User: A phenylalanine on a target helix, ringed by binder side chains, marks this site on a DinB-like domain-containing protein from Sphingobacteriaceae.

Target: MYQQTIERFCNQHKTIKNYIDDLPPEAIYRRLNPDKFSIHETIAYLTRYHHVFMNRLHMIIQDINPYFEVYKPDRDPEFRFTCAKSTGSLLHEMYRVRDELCGFLQAIPSEDFARIGIHEVLGRMTIDQWSEFFLLHESTQLFKIFKLAGSFWSMESVLHSNVIHLPLLSNYLDELAV

Starting minibinder: KKLTLKENVKILAKFLGFDDDELTDEDIKSMKKDDDDEKYTHSEVLSEVRKKQDEIYIKHGFLKA

A model of the two together, with the target as the first chain:
């Protein structure tokens, strides 16, 4: 079980390039729905969450039952700066942090696997449960990238005609939390 | 805080960012779990969400069966 989780952890992110390498910059940077992230913004969000998750794992090892507020990109002062970087630079940064995370998880002593962190919404989780939560959340974001890439190739005009209303921009980030 | 397993699965899926049509109330009701809300773990909640994720992603060609 844990070994399969580690294998997923070390490999799941690598599929991003399969979906975006052949896309033009306009498909990567535009928001098809003004209420939802672009592919680029989704990658920036995942890159930020890699850093946030690394810090959470270090605190779980170093502190007794640390407490974590939900991470929201609209309340992260680093998120705008991260979005200003190129997509290639963000992928490189994400892959670097991911390699460190994989090394960290593989090096954890067996007595430390029972250590917990307290998530504001999800409650007490072990490192194994935190890692599974990370993978489930990443999968939802990778699926959103997959759908956005697919809709570029098929029916852009249909999607735009169905979302002609301009909702309040400040509300679209409130739904993203980890 | 005595939420059932099915209620926790719904909350976790929404928190993870599932779209409303990806895990319906019918999907929740069809889960083959005992309705006893006193006998489940966090790992069981995560596992049920993963199973639904895999079903959705296979259906859409994101994952292979």
């Amino acid at each position: 079980m844990y070994q399969q989780t580690i294998e997923r952890f070390c490999n799941q992110h690598k599929t991003i390039k399969n979906y975006i390498d052949d896309l033009p910059p306009e498909a990567i940077y535009r928001r098809l729905n003004p209420d939802k992230f672009s592919i680029h913004e989704t990658i920036a969000y995942l890159t930020r969450y890699h850093h946030v998750f690394m810090n959470r794992l270090h605190m779980i090892i170093q502190d007794i039952n640390p407490y974590f507020e939900v991470y929201k990109p609209d309340r992260d002062p680093e998120f705008r700066f991260t979005c200003a970087k190129s997509t290639g630079s963000l992928l490189h940064e994400m892959y670097r942090v991911r390699d460190e995370l994989c090394g960290f998880l593989q090096a954890i002593p067996s007595e430390d696997f029972a250590r917990i962190g307290i998530h504001e919404v999800l409650g007490r989780m072990t490192i194994d449960q935190w890692s599974e939560f990370f993978l489930l959340h990443e999968s939802t974001q990778l699926f959103k990238i997959f759908k956005l890439a697919g809709s570029f190739w098929s029916m852009e005009s249909v999607l735009h005609s169905n979302v002609i209303h301009l909702p309040l921009l400040s509300n679209y980030l409130d739904e993203l939390a980890v | 805080k005595k939420l059932t397993l099915k209620e926790n699965v719904k909350i976790l899926a929404k928190f993870l960012g599932f779209d409303d049509d990806e895990l319906t109330d019918e999907d929740i009701k069809s889960m083959k779990k005992d309705d006893d809300d006193e006998k489940y773990t966090h790992s069981e909640v995560l596992s049920e969400v993963r199973k639904k994720q895999d079903e959705i992603y296979i259906k859409h060609g994101f994952l292979k069966a």

How are candidates judged?

Advisor: Each is compared with the reference, the best design so far. All structures and binding effects are computed, not measured. Swapped residues are the binder's, and the partners they touch are the target's.

User: Binder Ser43 hydrogen-bonds to target Gln129, while Tyr57 lies against Ser139 and Phe143 and bonds to the backbone of Ser139 and Thr140. Is binding up, down or flat after S43N/Y57F?

Advisor: Up, by prediction, making this the reference. Asn43 keeps the Gln129 bond, and Phe57 keeps the packing without the backbone bonds. The hydroxyl seems dispensable, though either swap could explain the gain.

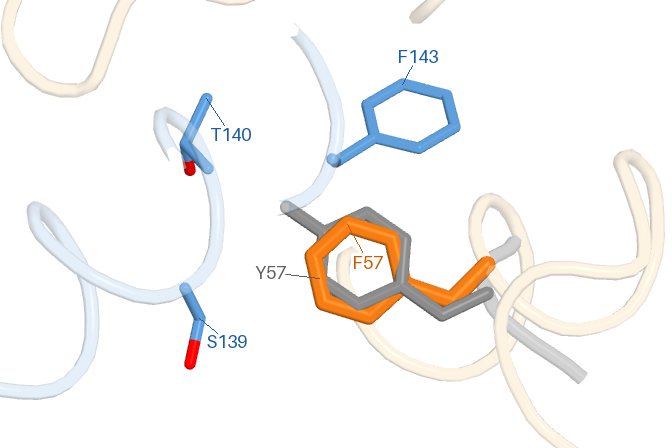
Y57F beside Ser139, Thr140 and Phe143, with the old side chain gray, the new orange and target residues blue. Dashes in these pictures mark polar contacts in a single prediction; the text counts only contacts that most of the models share.

User: Leu16 nestles against Phe133, Leu136 and His137, and Arg50 meets Leu136 and the like-charged Arg8. Does L16H/R50E bind less or more avidly?

Advisor: Far less avidly, as modelled. No reliable pose emerges. Polar histidine may suit that greasy patch poorly, outweighing any relief of charge repulsion.

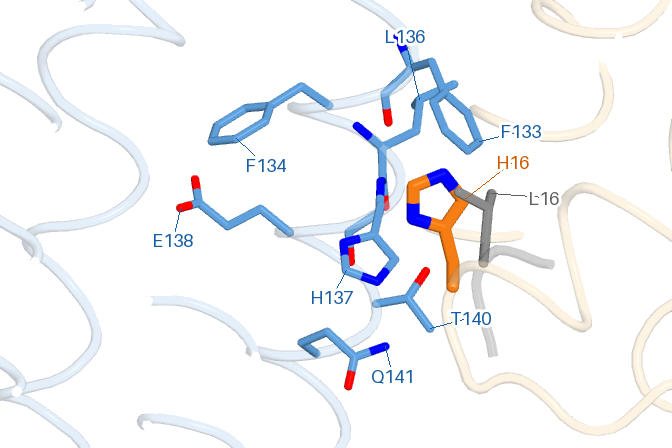
L16H laid onto the earlier pose, near target Phe133, Leu136 and His137.

User: Phe15 touches Val70, Val121 and Ala177, and loop residue Phe62 touches Tyr19, Leu142, Phe143 and Phe146. How would you characterise F15L/F62K?

Advisor: Predicted binding is impaired. Leu15 still finds hydrophobic partners, but Lys62 makes no lasting contact, so lost aromatic packing is the likelier cause.

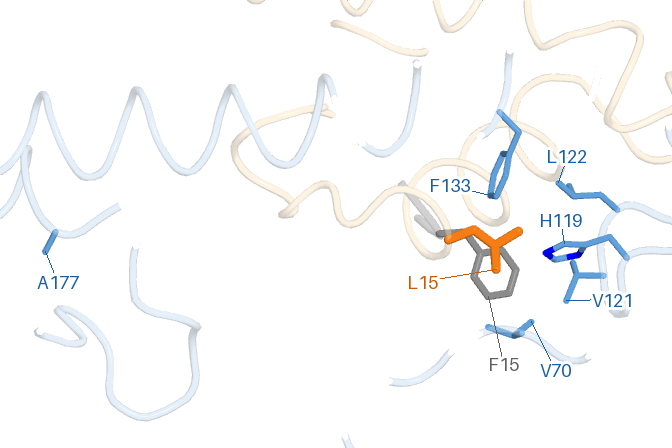
F15L among target Val70, Val121, Leu122 and Phe133.

User: Helical Leu46 rests on Gln129 and Glu132. With Phe15 also changed, is F15Y/L46N a stronger or weaker binder?

Advisor: A weaker one, by prediction. Tyr15 meets Val70, His119 and Phe133, and Asn46 meets Glu132 and Leu136. Both add polarity beside hydrophobic surface, which may be costly.

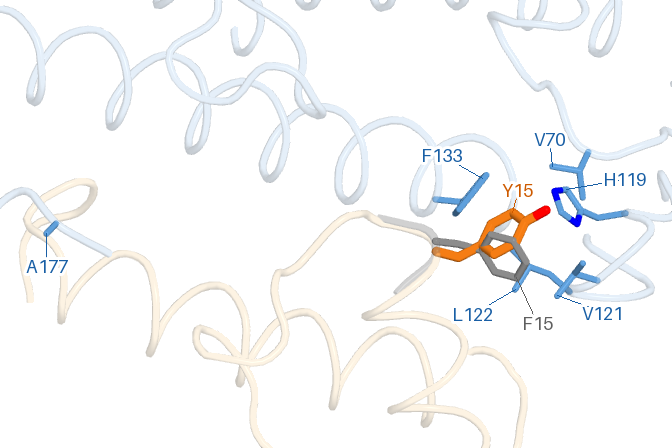
F15Y near target Val70, His119 and Phe133.

User: Loop residue Phe18 covers Thr140 and Phe143. Would F18N/L46Y, which also replaces Leu46, bind less well than the reference?

Advisor: Yes, less well in the model. Tyr46 reaches Glu132, Phe133 and Leu136, but Asn18 only grazes Thr140. Losing the loop's ring, along with hydrogen bonds from binder Asn43 and Gln53, may explain it.

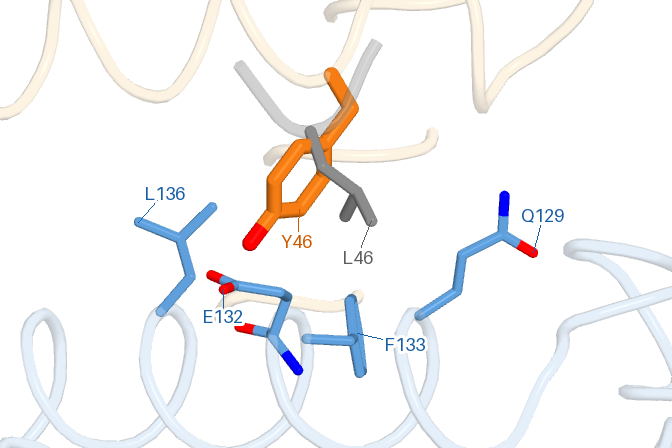
L46Y beside target Gln129, Glu132, Phe133 and Leu136.

User: Glu22, in a loop, touches Phe143 and forms salt bridges with Lys144 and Lys147, while Phe62 occupies its aromatic cluster. Is E22Y/F62I a gain-of-binding candidate?

Advisor: No, it is predicted to lose heavily. Tyr22 keeps Phe143 but has no charge for the lysines, and Ile62 reaches only Phe143 and Phe146. Both losses plausibly matter.

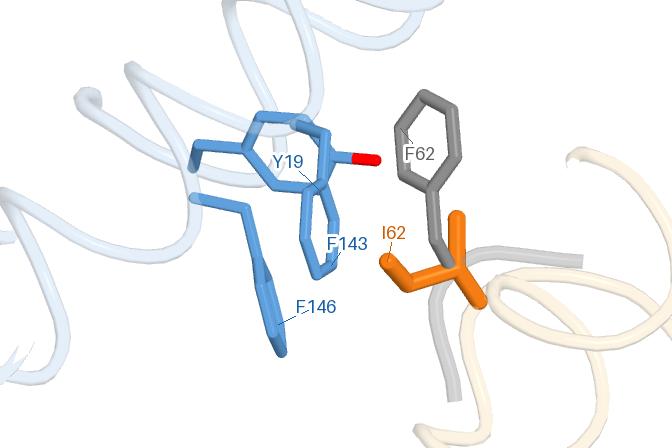
F62I near target Tyr19, Phe143 and Phe146, with the old binder laid onto the new pose.

User: Phe15, on the first helix, lies by Val70, Val121 and Ala177, while Val49, on the third, just brushes Leu136. Up, down or flat after F15V/V49M?

Advisor: Sharply up in predicted binding, and this becomes the reference. Val15 settles against Val121, Leu122 and Phe133, while Met49 still only brushes Leu136. Compact valine may fit better, but neither swap can be credited alone.

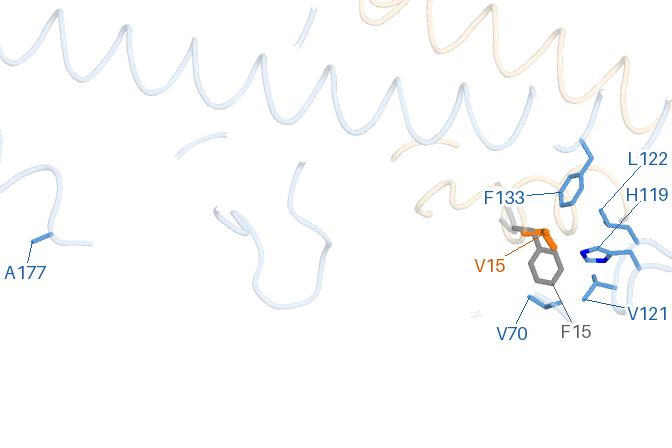
F15V among target Val70, Val121, Leu122 and Phe133.

User: Glu22 pairs with Lys144 and Lys147, and Met49 skims Leu136. Is E22D/M49V more or less avid?

Advisor: Much less avid, as computed. Asp22 keeps Phe143 and Lys147 but loses Lys144, perhaps for lack of reach. Val49 skims Leu136 too, so the contacts would not explain any cost of removing methionine.

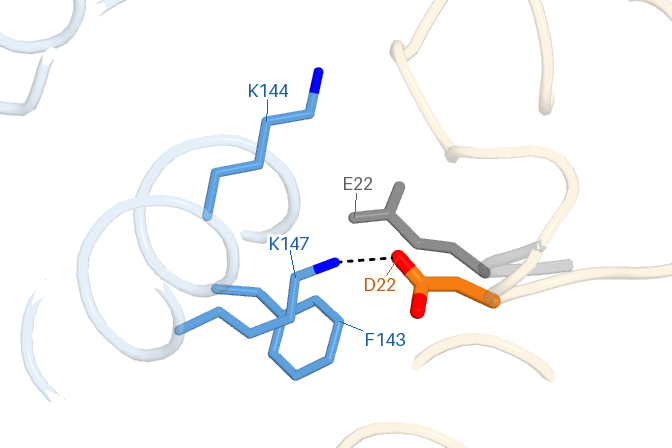
E22D beside target Phe143, Lys144 and Lys147.

User: Leu16 sits against Phe133, Leu136 and His137, and Phe18 against Thr140 and Phe143. What is the outcome of L16A/F18V?

Advisor: Greatly impaired binding is predicted. Ala16 hardly reaches its patch, Val18 offers just a backbone hydrogen bond to Lys144, and the binder shifts. The larger side chains probably anchor this segment.

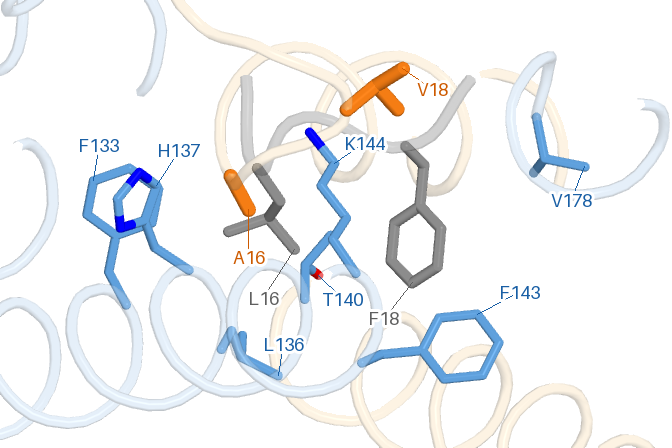
L16A/F18V near target Phe133, His137, Thr140 and Phe143.

User: L16S/L46N replaces that same leucine and the one resting on Gln129 and Glu132. Stronger or weaker?

Advisor: Far weaker, in the model. Ser16 and Asn46 make only glancing contacts, suggesting that small polar groups cannot replace the leucines' packing.

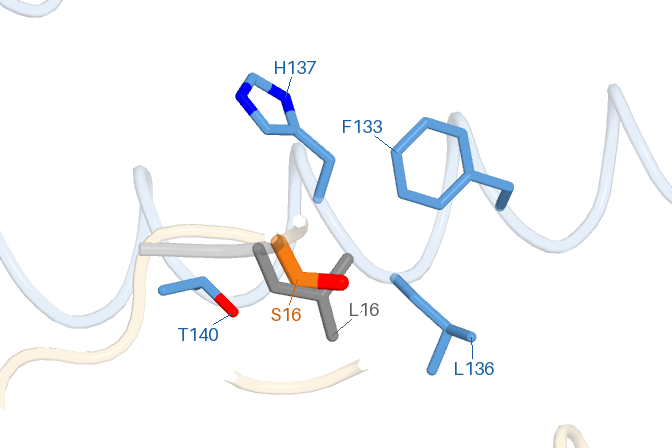
L16S facing target Phe133, Leu136, His137 and Thr140.

User: L16F/R50Y puts rings at Leu16, by Phe133, and Arg50, by Arg8 and Leu136. Would it bind less well?

Advisor: Yes, it is expected to bind far less well. Phe16 keeps Phe133 and Leu136 but loses His137, Tyr50 touches only Leu136, and the pose moves. Phenylalanine may be too bulky here.

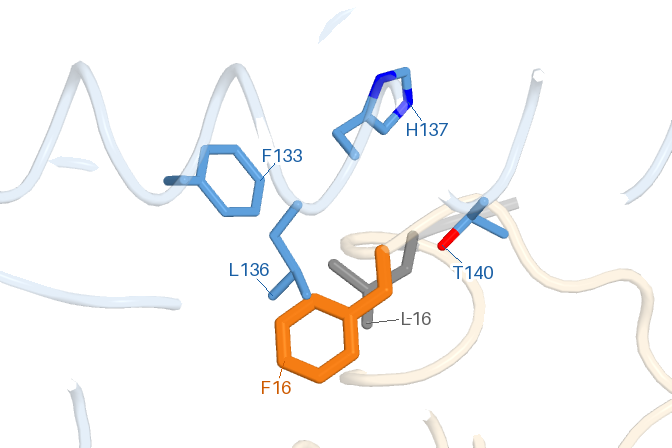
L16F near target Phe133, Leu136 and His137, with the old binder laid onto the new pose.

User: Glu22 bridges to Lys144 and Lys147, and Phe57 leans on Ser139 and Phe143. Does E22D/F57L gain binding?

Advisor: No, the predicted loss is large. Asp22 again misses Lys144, and Leu57 retains only Phe143. This strengthens the case for glutamate's length without isolating it.

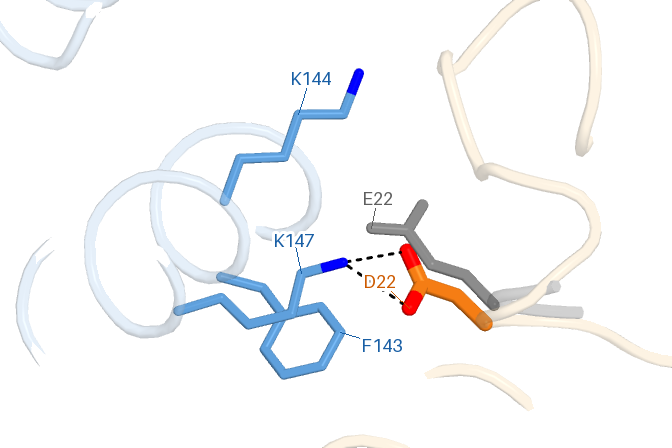
E22D with target Phe143, Lys144 and Lys147.

User: Leu12, on the first helix, contacts Leu122 and Phe133. With Phe57 also swapped, is binding up, down or flat for L12D/F57H?

Advisor: Far down, by prediction. His57 keeps Ser139 and Phe143, but Asp12 scarcely meets Leu122. A charge facing hydrophobic surface is the likelier problem.

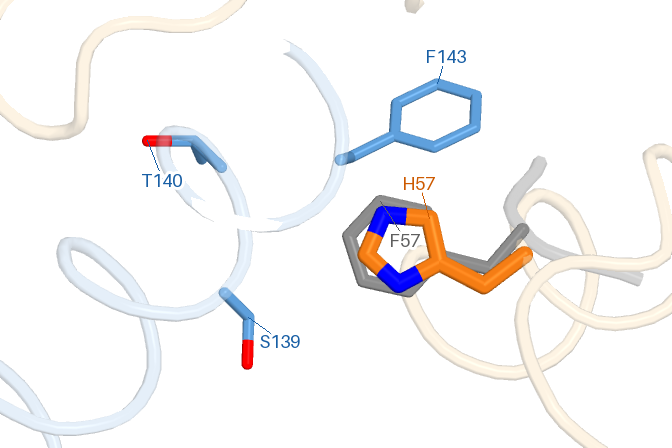
F57H beside target Ser139, Thr140 and Phe143.

User: L16R/R50M changes Leu16 on the Phe133 patch and Arg50 next to Arg8. Does it bind more or less avidly?

Advisor: Far less avidly, the model suggests, with no dependable pose to inspect. Arginine's length and charge probably suit that patch badly.

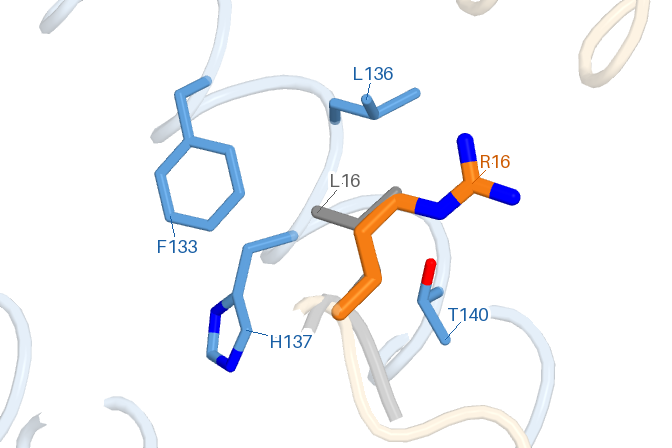
L16R with target Phe133, Leu136, His137 and Thr140.

User: Leu12 touches Leu122 and Phe133, and His60, late in the third helix, touches Phe143. How would you describe L12R/H60F?

Advisor: Modelled binding is severely impaired. Phe60 stays on Phe143, while Arg12 finds no stable partner, again suggesting that position 12 needs a hydrophobic side chain.

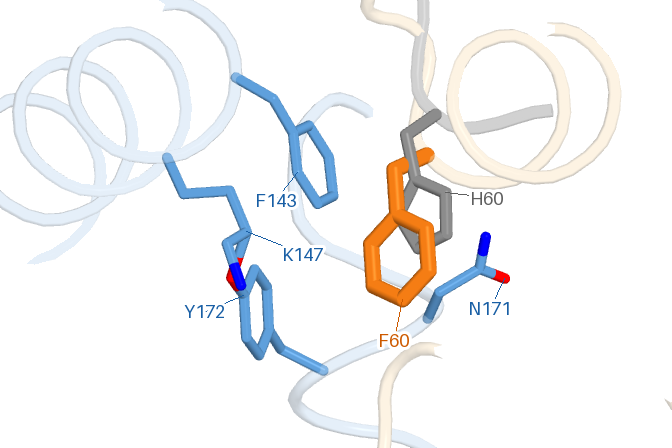
H60F near target Phe143 and Lys147.

User: Which design is best overall?

Advisor: The one carrying F15V/S43N/V49M/Y57F, predicted to bind far better than the start, with a confidently modelled interface.

Final sequence: KKLTLKENVKILAKVLGFDDDELTDEDIKSMKKDDDDEKYTHNEVLSEMRKKQDEIFIKHGFLKA

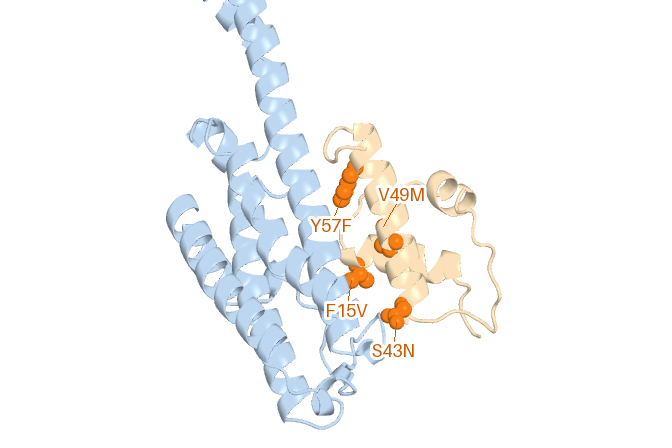
The final complex, with the target pale blue, the binder pale orange and side chains differing from the start as orange spheres.

User: What does this target want from a binder?

Advisor: The predictions favor aliphatic side chains around target Phe133, supplied by binder Leu12, Val15 and Leu16. Around target Phe143 they favor rings at binder Phe18, Phe57 and Phe62, supported by Ile56 and His60. Target Lys144 and Lys147 suit an acidic binder loop, with Glu22 long enough to reach both.

Along the binder's third helix, the favored design keeps Leu46 for packing, Asn43 and Gln53 for hydrogen bonds, and Met49, whose role is unexplained.

The predictions argue against charge at binder position 12, against small, polar, charged or aromatic replacements for Leu16, and against shortening Glu22 or removing the rings at 18, 57 and 62. Because the swaps come in pairs, each single-position preference remains an inference.